Mutating a nanobody against bacterial pyridoxamine 5'-phosphate oxidase

The target, bacterial pyridoxamine 5'-phosphate oxidase: MTQEQILQFINSNPACHLATVEGDQPRVRGMLAYRADSSGLIFHTGKAKALAKQILLNKHVEVCFNSPDTQIRVAGLAEIVEDLDLKKEIVEARPFMKPWIEKHGYDLFIVFRLTQCQAAVWTMATNFEPTRYQKIC

The starting nanobody, numbered sequentially rather than by an antibody scheme: QVQLAETGGGLVQPGGARTLSCAASESIQYFYSMGWYRQAPGKPRELVAEINFEGKKTYGDSLKGRFTISRDNAANTVNLQMNNLAPEDTALYYCNARVLDGDWLVDYWGQGTQVTVSS

Backbone model:
């Protein structure tokens, strides 16, 4: 798959699982990715969640996206984005976030970006092939 | 905390019809999705119908086009129209709502309403 095809796959399959590191312990949780393009992958979370502290202490993460027949893993560096205009853009695009913002406010709404992204594509046709990462952002 | 209340269950004859309704304690227009699941005794809970924030509807494989989900934002309800009911449709029917909690979808469930199709 090309870089463009990988990014389109991610935008079409935003439900994913994000791995972070807490000390020596891997941690993982479900995430709803916001956007993937050549500048990176955009996610959002709540400031009070453990994820937010974990990426501040160790920015190395990996995320797994799935369709019925395809899996794409993306390794990258998580960086918090301090941008109120981006937070407002996300809430406008995702109106189902409005109750959360009303209750908690924008200050507790954390946006982060994955950069230096390397992707690996899996299908049944490549099941026994070595995992190969390629740069996508 | 989102609270969901189902109504419309009861006893129905084979071939009959029934409408289930789910009222939410918060405005449903900002939910990611709402839907109906069912569970018969000794079986896993299964998807019946779901409608997302864009109005896209998804139905369980076993329904054969007999069920229709709809959303009424003015009434703040999600409804399931069930037609041509058969004994295999006997189950406890649960309302579900999915709400984004900062980064992930949280499921809320009603207590369920029993639909019994007597042979």
């Amino acid at each position: 798959m090309t870089q463009e095809q990988i990014l389109q796959f991610i935008n079409s399959n935003p439900a994913c699982h994000l791995a972070t590191v807490e000390g020596d312990q891997p941690r993982v949780r479900g995430m709803l990715a916001y956007r993937a393009d050549s500048s990176g992958l955009i996610f959002h979370t709540g400031k009070a969640k453990a994820l937010a502290k974990q990426i501040l202490l160790n920015k190395h993460v990996e995320v797994c996206f799935n369709s019925p027949d395809t899996q794409i893993r993306v390794a990258g560096l998580a960086e918090i984005v301090e941008d109120l205009d981006l937070k407002k853009e996300i809430v406008e695009a995702r109106p189902f976030m409005k109750p959360w913002i009303e209750k908690h406010g924008y200050d507790l709404f954390i946006v982060f970006r994955l950069t230096q992204c390397q992707a690996a594509v899996w299908t049944m046709a490549t099941n026994f092939e070595p995992t190969r990462y390629q740069k996508i952002c | 905390q989102v609270q969901l209340a189902e109504t419309g269950g009861g006893l129905v004859q084979p071939g009959g019809a029934r409408t289930l309704s789910c009222a939410a304690s918060e405005s449903i227009q900002y939910f990611y999705s709402m839907g109906w699941y069912r569970q018969a005794p000794g079986k896993p809970r299964e998807l019946v119908a779901e409608i997302n924030f864009e109005g896209k509807k998804t139905y369980g494989d076993s329904l054969k086009g007999r069920f229709t989900i709809s959303r009424d934002n003015a009434a703040n309800t999600v409804n399931l129209q069930m037609n041509n009911l058969a004994p295999e449709d006997t189950a406890l029917y649960y309302c579900n709502a999915r709400v984004l909690d900062g980064d992930w979808l949280v499921d809320y469930w009603g207590q369920g309403t029993q639909v019994t199709v007597s042979s």

Every structure here, and every gain, loss or lack of change in binding, is a computational estimate rather than a measurement.

1. What happens with D to E at position 103, in the binder's CDR3 loop? Result: predicted binding is greatly reduced. The original aspartate hydrogen-bonds to target T45, forms a salt bridge with K49 and pairs its backbone with that of L32. Glutamate keeps the charge but is one carbon longer, which this version of the loop may not accommodate. The variant cannot be placed reliably on the target, so the starting design remains the running best.

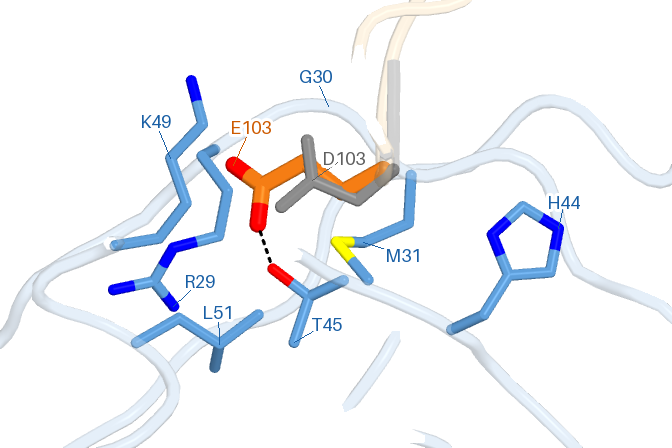
D to E at position 103 near target T45 and K49, with the old side chain in gray, the new one in orange and target residues in blue. Each close-up shows one of several predicted models, with close polar atoms joined by dashes; the description keeps to bonds found in a majority of the models.

2. How about W to E at position 104, next along CDR3? Result: predicted binding is improved. Tryptophan lies against target A15, G30 and M31, whereas glutamate meets target R29 and makes a salt bridge with K49. An acid plausibly suits these two basic neighbors. Binder L105 also gains a backbone hydrogen bond to target G30, although binder D101 loses its backbone bond to K49. This variant becomes the running best.

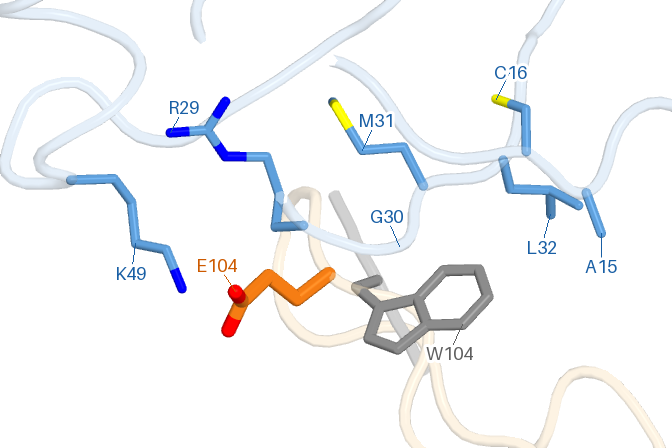
W to E at position 104, with target A15, R29, G30, M31 and K49.

3. What comes of L to F at both positions 100 and 105 in CDR3? Result: predicted binding is sharply reduced. Binder F100 touches the same target residues as the leucine: L32, H44, F96 and M97. At 105, the leucine's contacts with target A15 and M31 and its backbone bond to G30 disappear. The rigid rings may fit less well, but neither mutation is tested alone. Both are dropped.

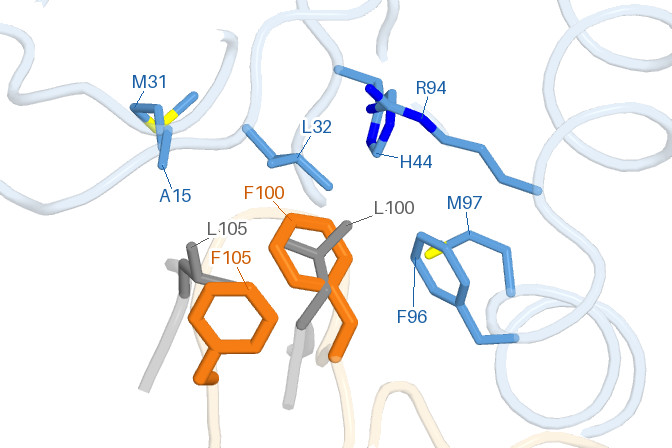
L to F at positions 100 and 105, with target A15, M31, L32, H44, F96 and M97.

4. What if F to Y at position 53, in CDR2, joins D to K at position 103 and E to M at position 104? Result: the trio leaves predicted binding much reduced. The binder shifts on the target, and its Y53 gains a hydrogen bond to target R94. However, positions 101, 103 and 104 all lose their salt bridges to target K49, and binder M104 finds no lasting contact. Removing two acids and setting a lysine beside K49 is a likely cause, though the mutations cannot be separated. None is kept.

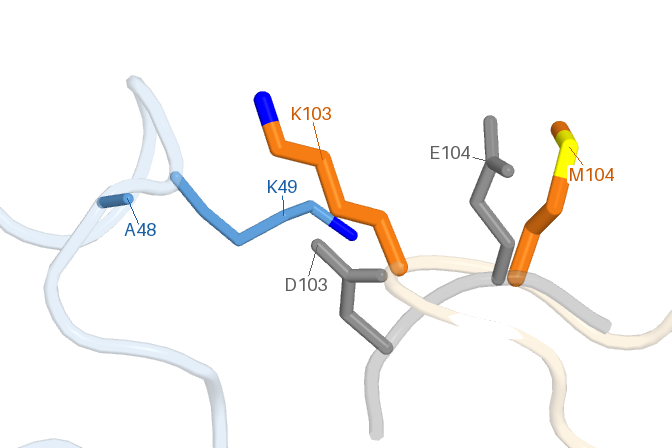
D to K at position 103 and E to M at position 104 near target A48 and K49, with the old binder laid onto the new pose.

5. How does the binder respond to F to M at position 31, in CDR1, and L to M at position 100? Result: predicted binding is improved, giving a new running best. Position 31 only grazes target F96 either way, and binder M100 retains the leucine's contacts with target L32, H44, F96 and M97. Elsewhere, binder Y30 regains target P95 and K98, and D101 recovers its backbone bond to target K49, while binder L105 loses its bond to G30. Flexible methionine may settle more comfortably into this largely hydrophobic patch, but the credit belongs to the pair.

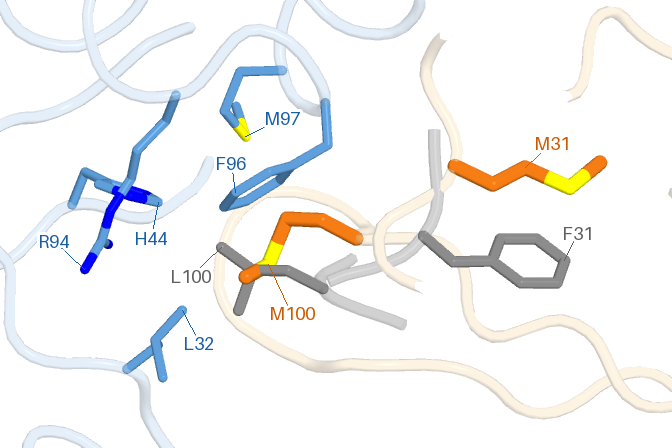
L to M at position 100 and F to M at position 31, with target L32, H44, F96 and M97.

6. What about M to Y at position 100 with G to L at position 102, both in CDR3? Result: predicted binding is strongly reduced. Binder L102 keeps the glycine's backbone bond to target H44 and adds contacts with T45, W100 and F109. Binder Y100, though, loses the methionine's hold on target H44 and M97. A poor fit for the ring at 100 would agree with variant 3, although both variants carry a second mutation. The running best stands.

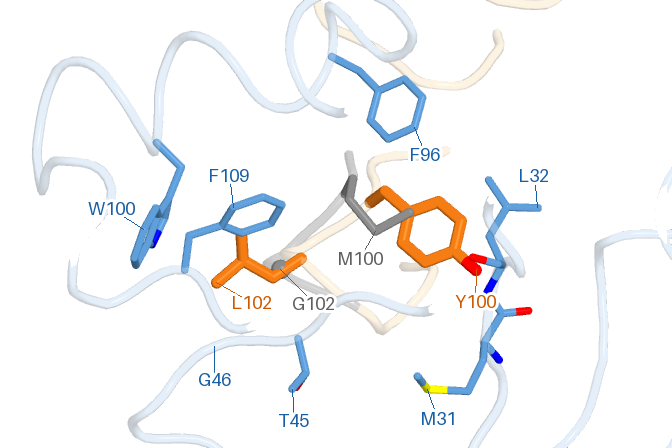
M to Y at position 100 and G to L at position 102, with target L32, T45, F96, W100 and F109.

7. What do G to W at position 102 and E to W at position 104 do together? Result: predicted binding is essentially unchanged. Binder W102 reaches a broad pocket that includes target M97, W100, H104, L108 and F109. Binder W104 returns to target A15, G30 and M31, replacing a glutamate that by now only brushes the surface. The added contact brings no clear benefit, perhaps partly because binder D101 loses its hydrogen bond to target W100. The pair is not adopted.

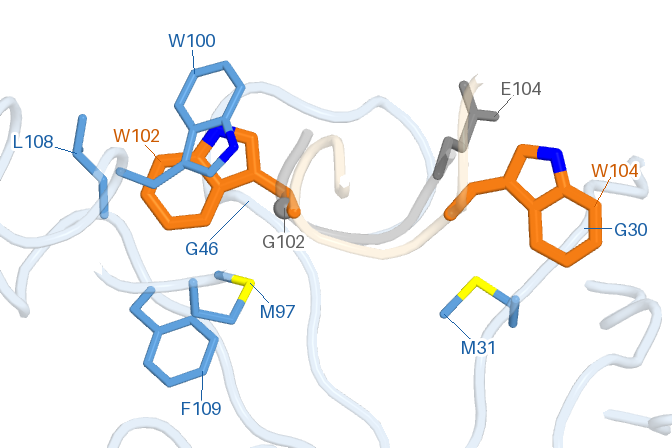
G to W at position 102 and E to W at position 104, with target G30, M31, W100, L108 and F109.

8. And G to W at position 102 on its own? Result: again, predicted binding is about the same. The tryptophan fills the same pocket and preserves the backbone bond to target H44. Target W100 gains a backbone hydrogen bond with binder M100 but loses its bond with binder D101. There appears to be room for a large side chain here, with gains and losses roughly cancelling. The running best keeps its glycine.

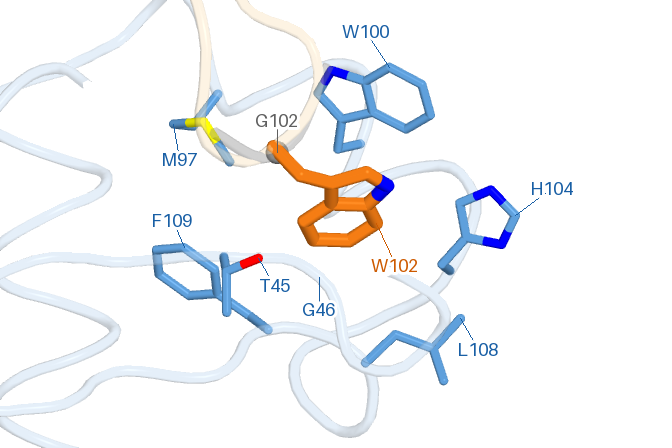
G to W at position 102, with target M97, W100, H104, L108 and F109.

9. What is the effect of Y to R at position 32, in CDR1? Result: predicted binding is greatly reduced. Both side chains rest against target F96, and the only contact lost is between binder Y30 and target P95, so the contacts hardly explain a drop this large. A charged arginine may simply be a poorer partner for the nonpolar ring. Tyrosine stays.

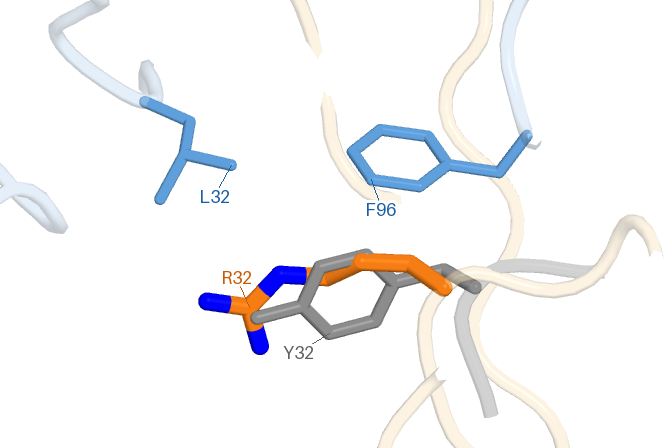
Y to R at position 32, with target L32 and F96.

10. How does F to L at position 53 fare? Result: predicted binding is reduced. Leucine touches target P95 and F96 just as phenylalanine does, so no lost partner accounts for the outcome. One possibility is that a flat aromatic face covers those two rings better than a smaller, branched side chain. The binder retains F53.

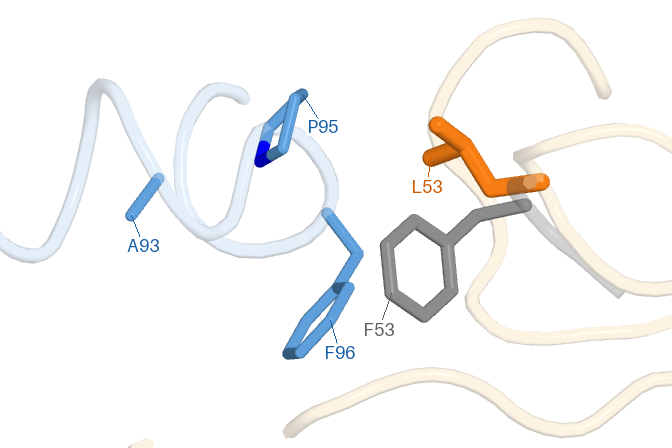
F to L at position 53, with target A93, P95 and F96.

11. What follows from D to V at position 103? Result: predicted binding is severely reduced. Valine's branched, nonpolar side chain can supply neither the aspartate's hydrogen bond to target T45 nor its salt bridge to K49. That is a reasonable explanation, but the prediction yields no dependable arrangement of the complex to check it against. The mutation is discarded.

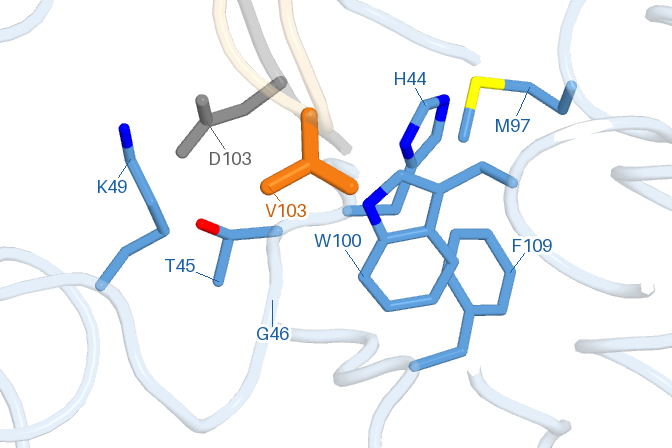
D to V at position 103, with target H44, T45, G46 and K49.

12. What if Y to M at position 32 accompanies D to E at position 103? Result: this pair leaves predicted binding roughly unchanged. Binder M32 still leans on target F96, while binder E103 keeps the hydrogen bond to target T45 and the salt bridge to K49, and also reaches L51. The same glutamate is very costly in variant 1, so its effect seems to depend on the surrounding sequence, which now differs at positions 31, 32, 100 and 104. Neither mutation is carried forward.

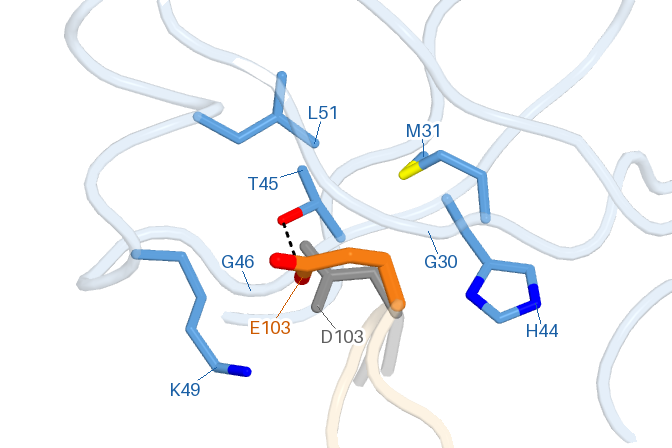
D to E at position 103, with target M31, T45, K49 and L51.

13. What does D to N at position 101, in CDR3, do? Result: predicted binding is reduced by a wide margin. The aspartate makes a salt bridge and a backbone hydrogen bond with target K49, plus a hydrogen bond to target W100. Asparagine, similar in shape but neutral, merely skims K49. Binder E104 picks up a salt bridge to that lysine, apparently too little compensation in this version of the loop. D101 is retained.

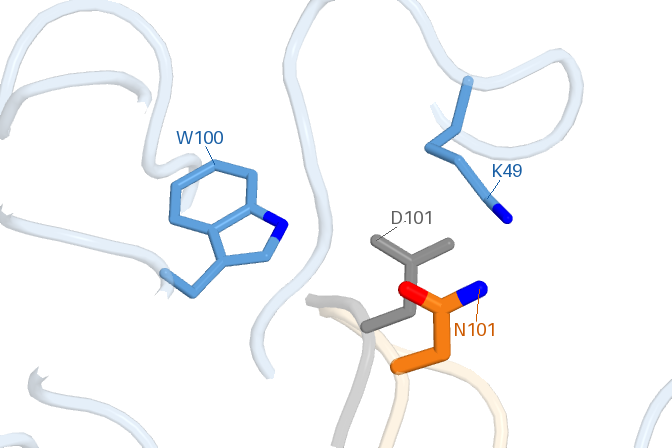
D to N at position 101, with target K49 and W100.

14. How do M to V at position 34, G to W at position 102 and E to H at position 104 combine? Result: predicted binding is improved, and all three enter the running best. Position 34, in CDR1, has no stable contact with the target before or after, and binder H104 makes only glancing ones. Binder W102 occupies its pocket, while backbone bonds form from binder M100 to target W100 and from binder D103 to target L32. Binder D101 gives up its hydrogen bonds. Since W102 alone is neutral, the other mutations probably contribute, perhaps by shaping the loop, but their roles are not isolated.

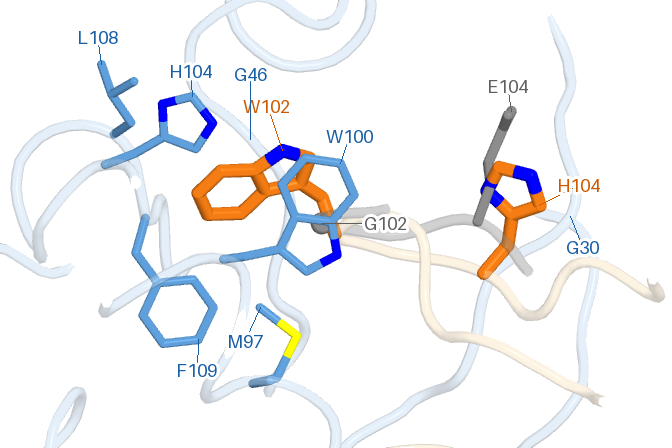
G to W at position 102 and E to H at position 104, with target G30, M97, W100, H104, L108 and F109.

15. What does D to N at position 101 do in this running best? Result: predicted binding is practically unchanged. Here the aspartate has only its salt bridge to target K49 to lose. Asparagine makes a backbone bond to that lysine and lies against target W100, while binder D103 takes over the salt bridge. This handover may explain the contrast with variant 13. With no clear gain, D101 stays.

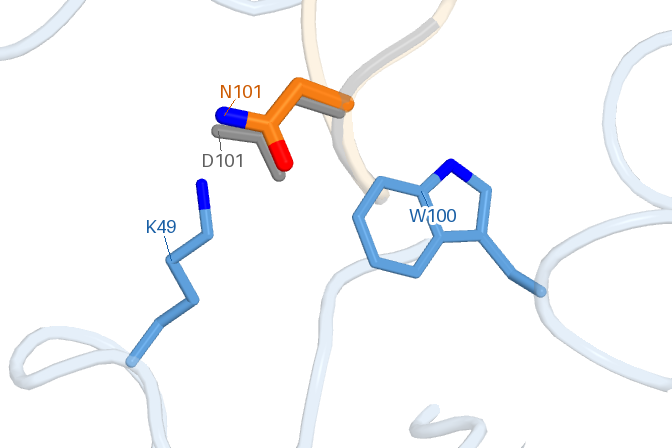
D to N at position 101, beside target K49 and W100.

16. What happens with M to G at position 100 and D to F at position 103? Result: predicted binding is drastically reduced, and no trustworthy model of the complex emerges. Glycine removes the side chain that sits among target L32, H44, F96 and M97, while phenylalanine cannot reproduce the aspartate's hydrogen bond to target T45. Either loss could be responsible, and both mutations are left behind.

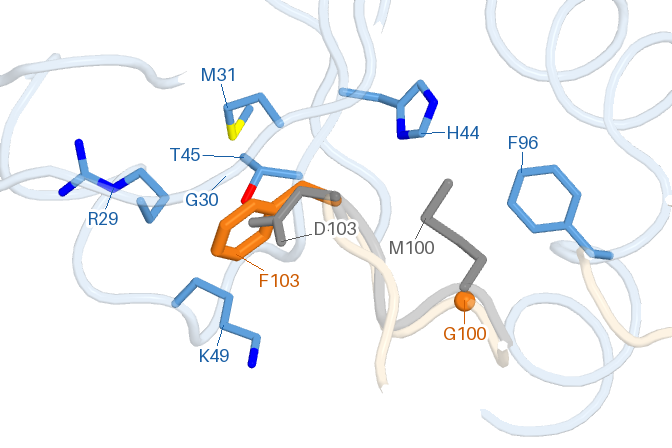
M to G at position 100 and D to F at position 103, with target M31, H44, T45, K49 and F96.

17. How about D to Y at position 101 with L to I at position 105? Result: predicted binding is greatly reduced. Binder Y101 trades the salt bridge for much the same contacts as the asparagine in variant 15, and D103 again pairs with target K49. This time, however, binder I105 loses touch with target L32, binder D103 loses its backbone bond to L32, and binder M100 parts from target H44. The loop may be seated less well, through either mutation or both. Neither is kept.

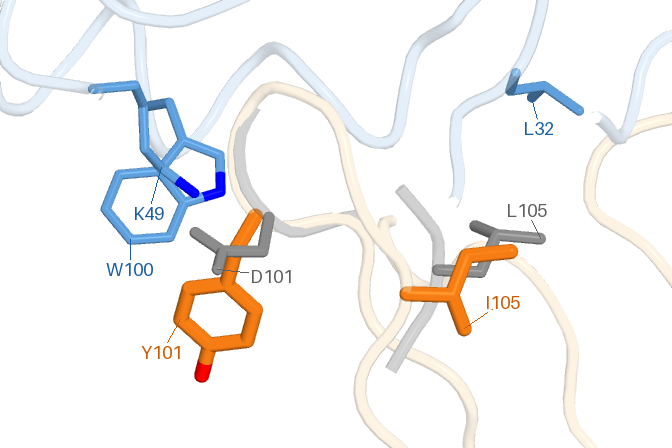
D to Y at position 101 and L to I at position 105, with target L32, K49 and W100.

The best design overall is variant 14: QVQLAETGGGLVQPGGARTLSCAASESIQYMYSVGWYRQAPGKPRELVAEINFEGKKTYGDSLKGRFTISRDNAANTVNLQMNNLAPEDTALYYCNARVMDWDHLVDYWGQGTQVTVSS

Its predicted binding is greatly improved over the start, and its interface is modelled with confidence. It carries F to M at position 31, M to V at position 34, L to M at position 100, G to W at position 102 and W to H at position 104.

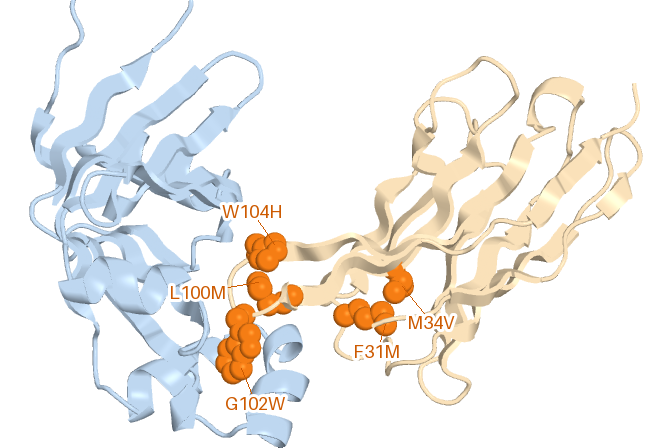
The whole final complex, with the target in pale blue, the binder in pale orange and side chains that differ from the start as orange spheres.

For this target, the predictions favor hydrophobic cover around its F96, supplied by binder Y32, F53 and M100, with Y30 resting on nearby target K98 and P99. Position 53 does better with phenylalanine than leucine, position 32 seems to prefer an uncharged side chain, and position 100 suits methionine or leucine. Tryptophan at 102 fills the pocket by target W100, L108 and F109, though it accompanies a predicted gain only alongside V34 and H104 in the binder.

On the polar side, the predictions favor an acid at binder position 103, most dependably aspartate, to hydrogen-bond with target T45, and a salt bridge to target K49 from position 101 or 103. Position 104 accepts more varied chemistry. They argue against arginine at 32, valine at 103 and leaving target K49 without an acidic partner. Rings or glycine at 100 and replacements for L105 also look best avoided, although that evidence comes only from combined mutations.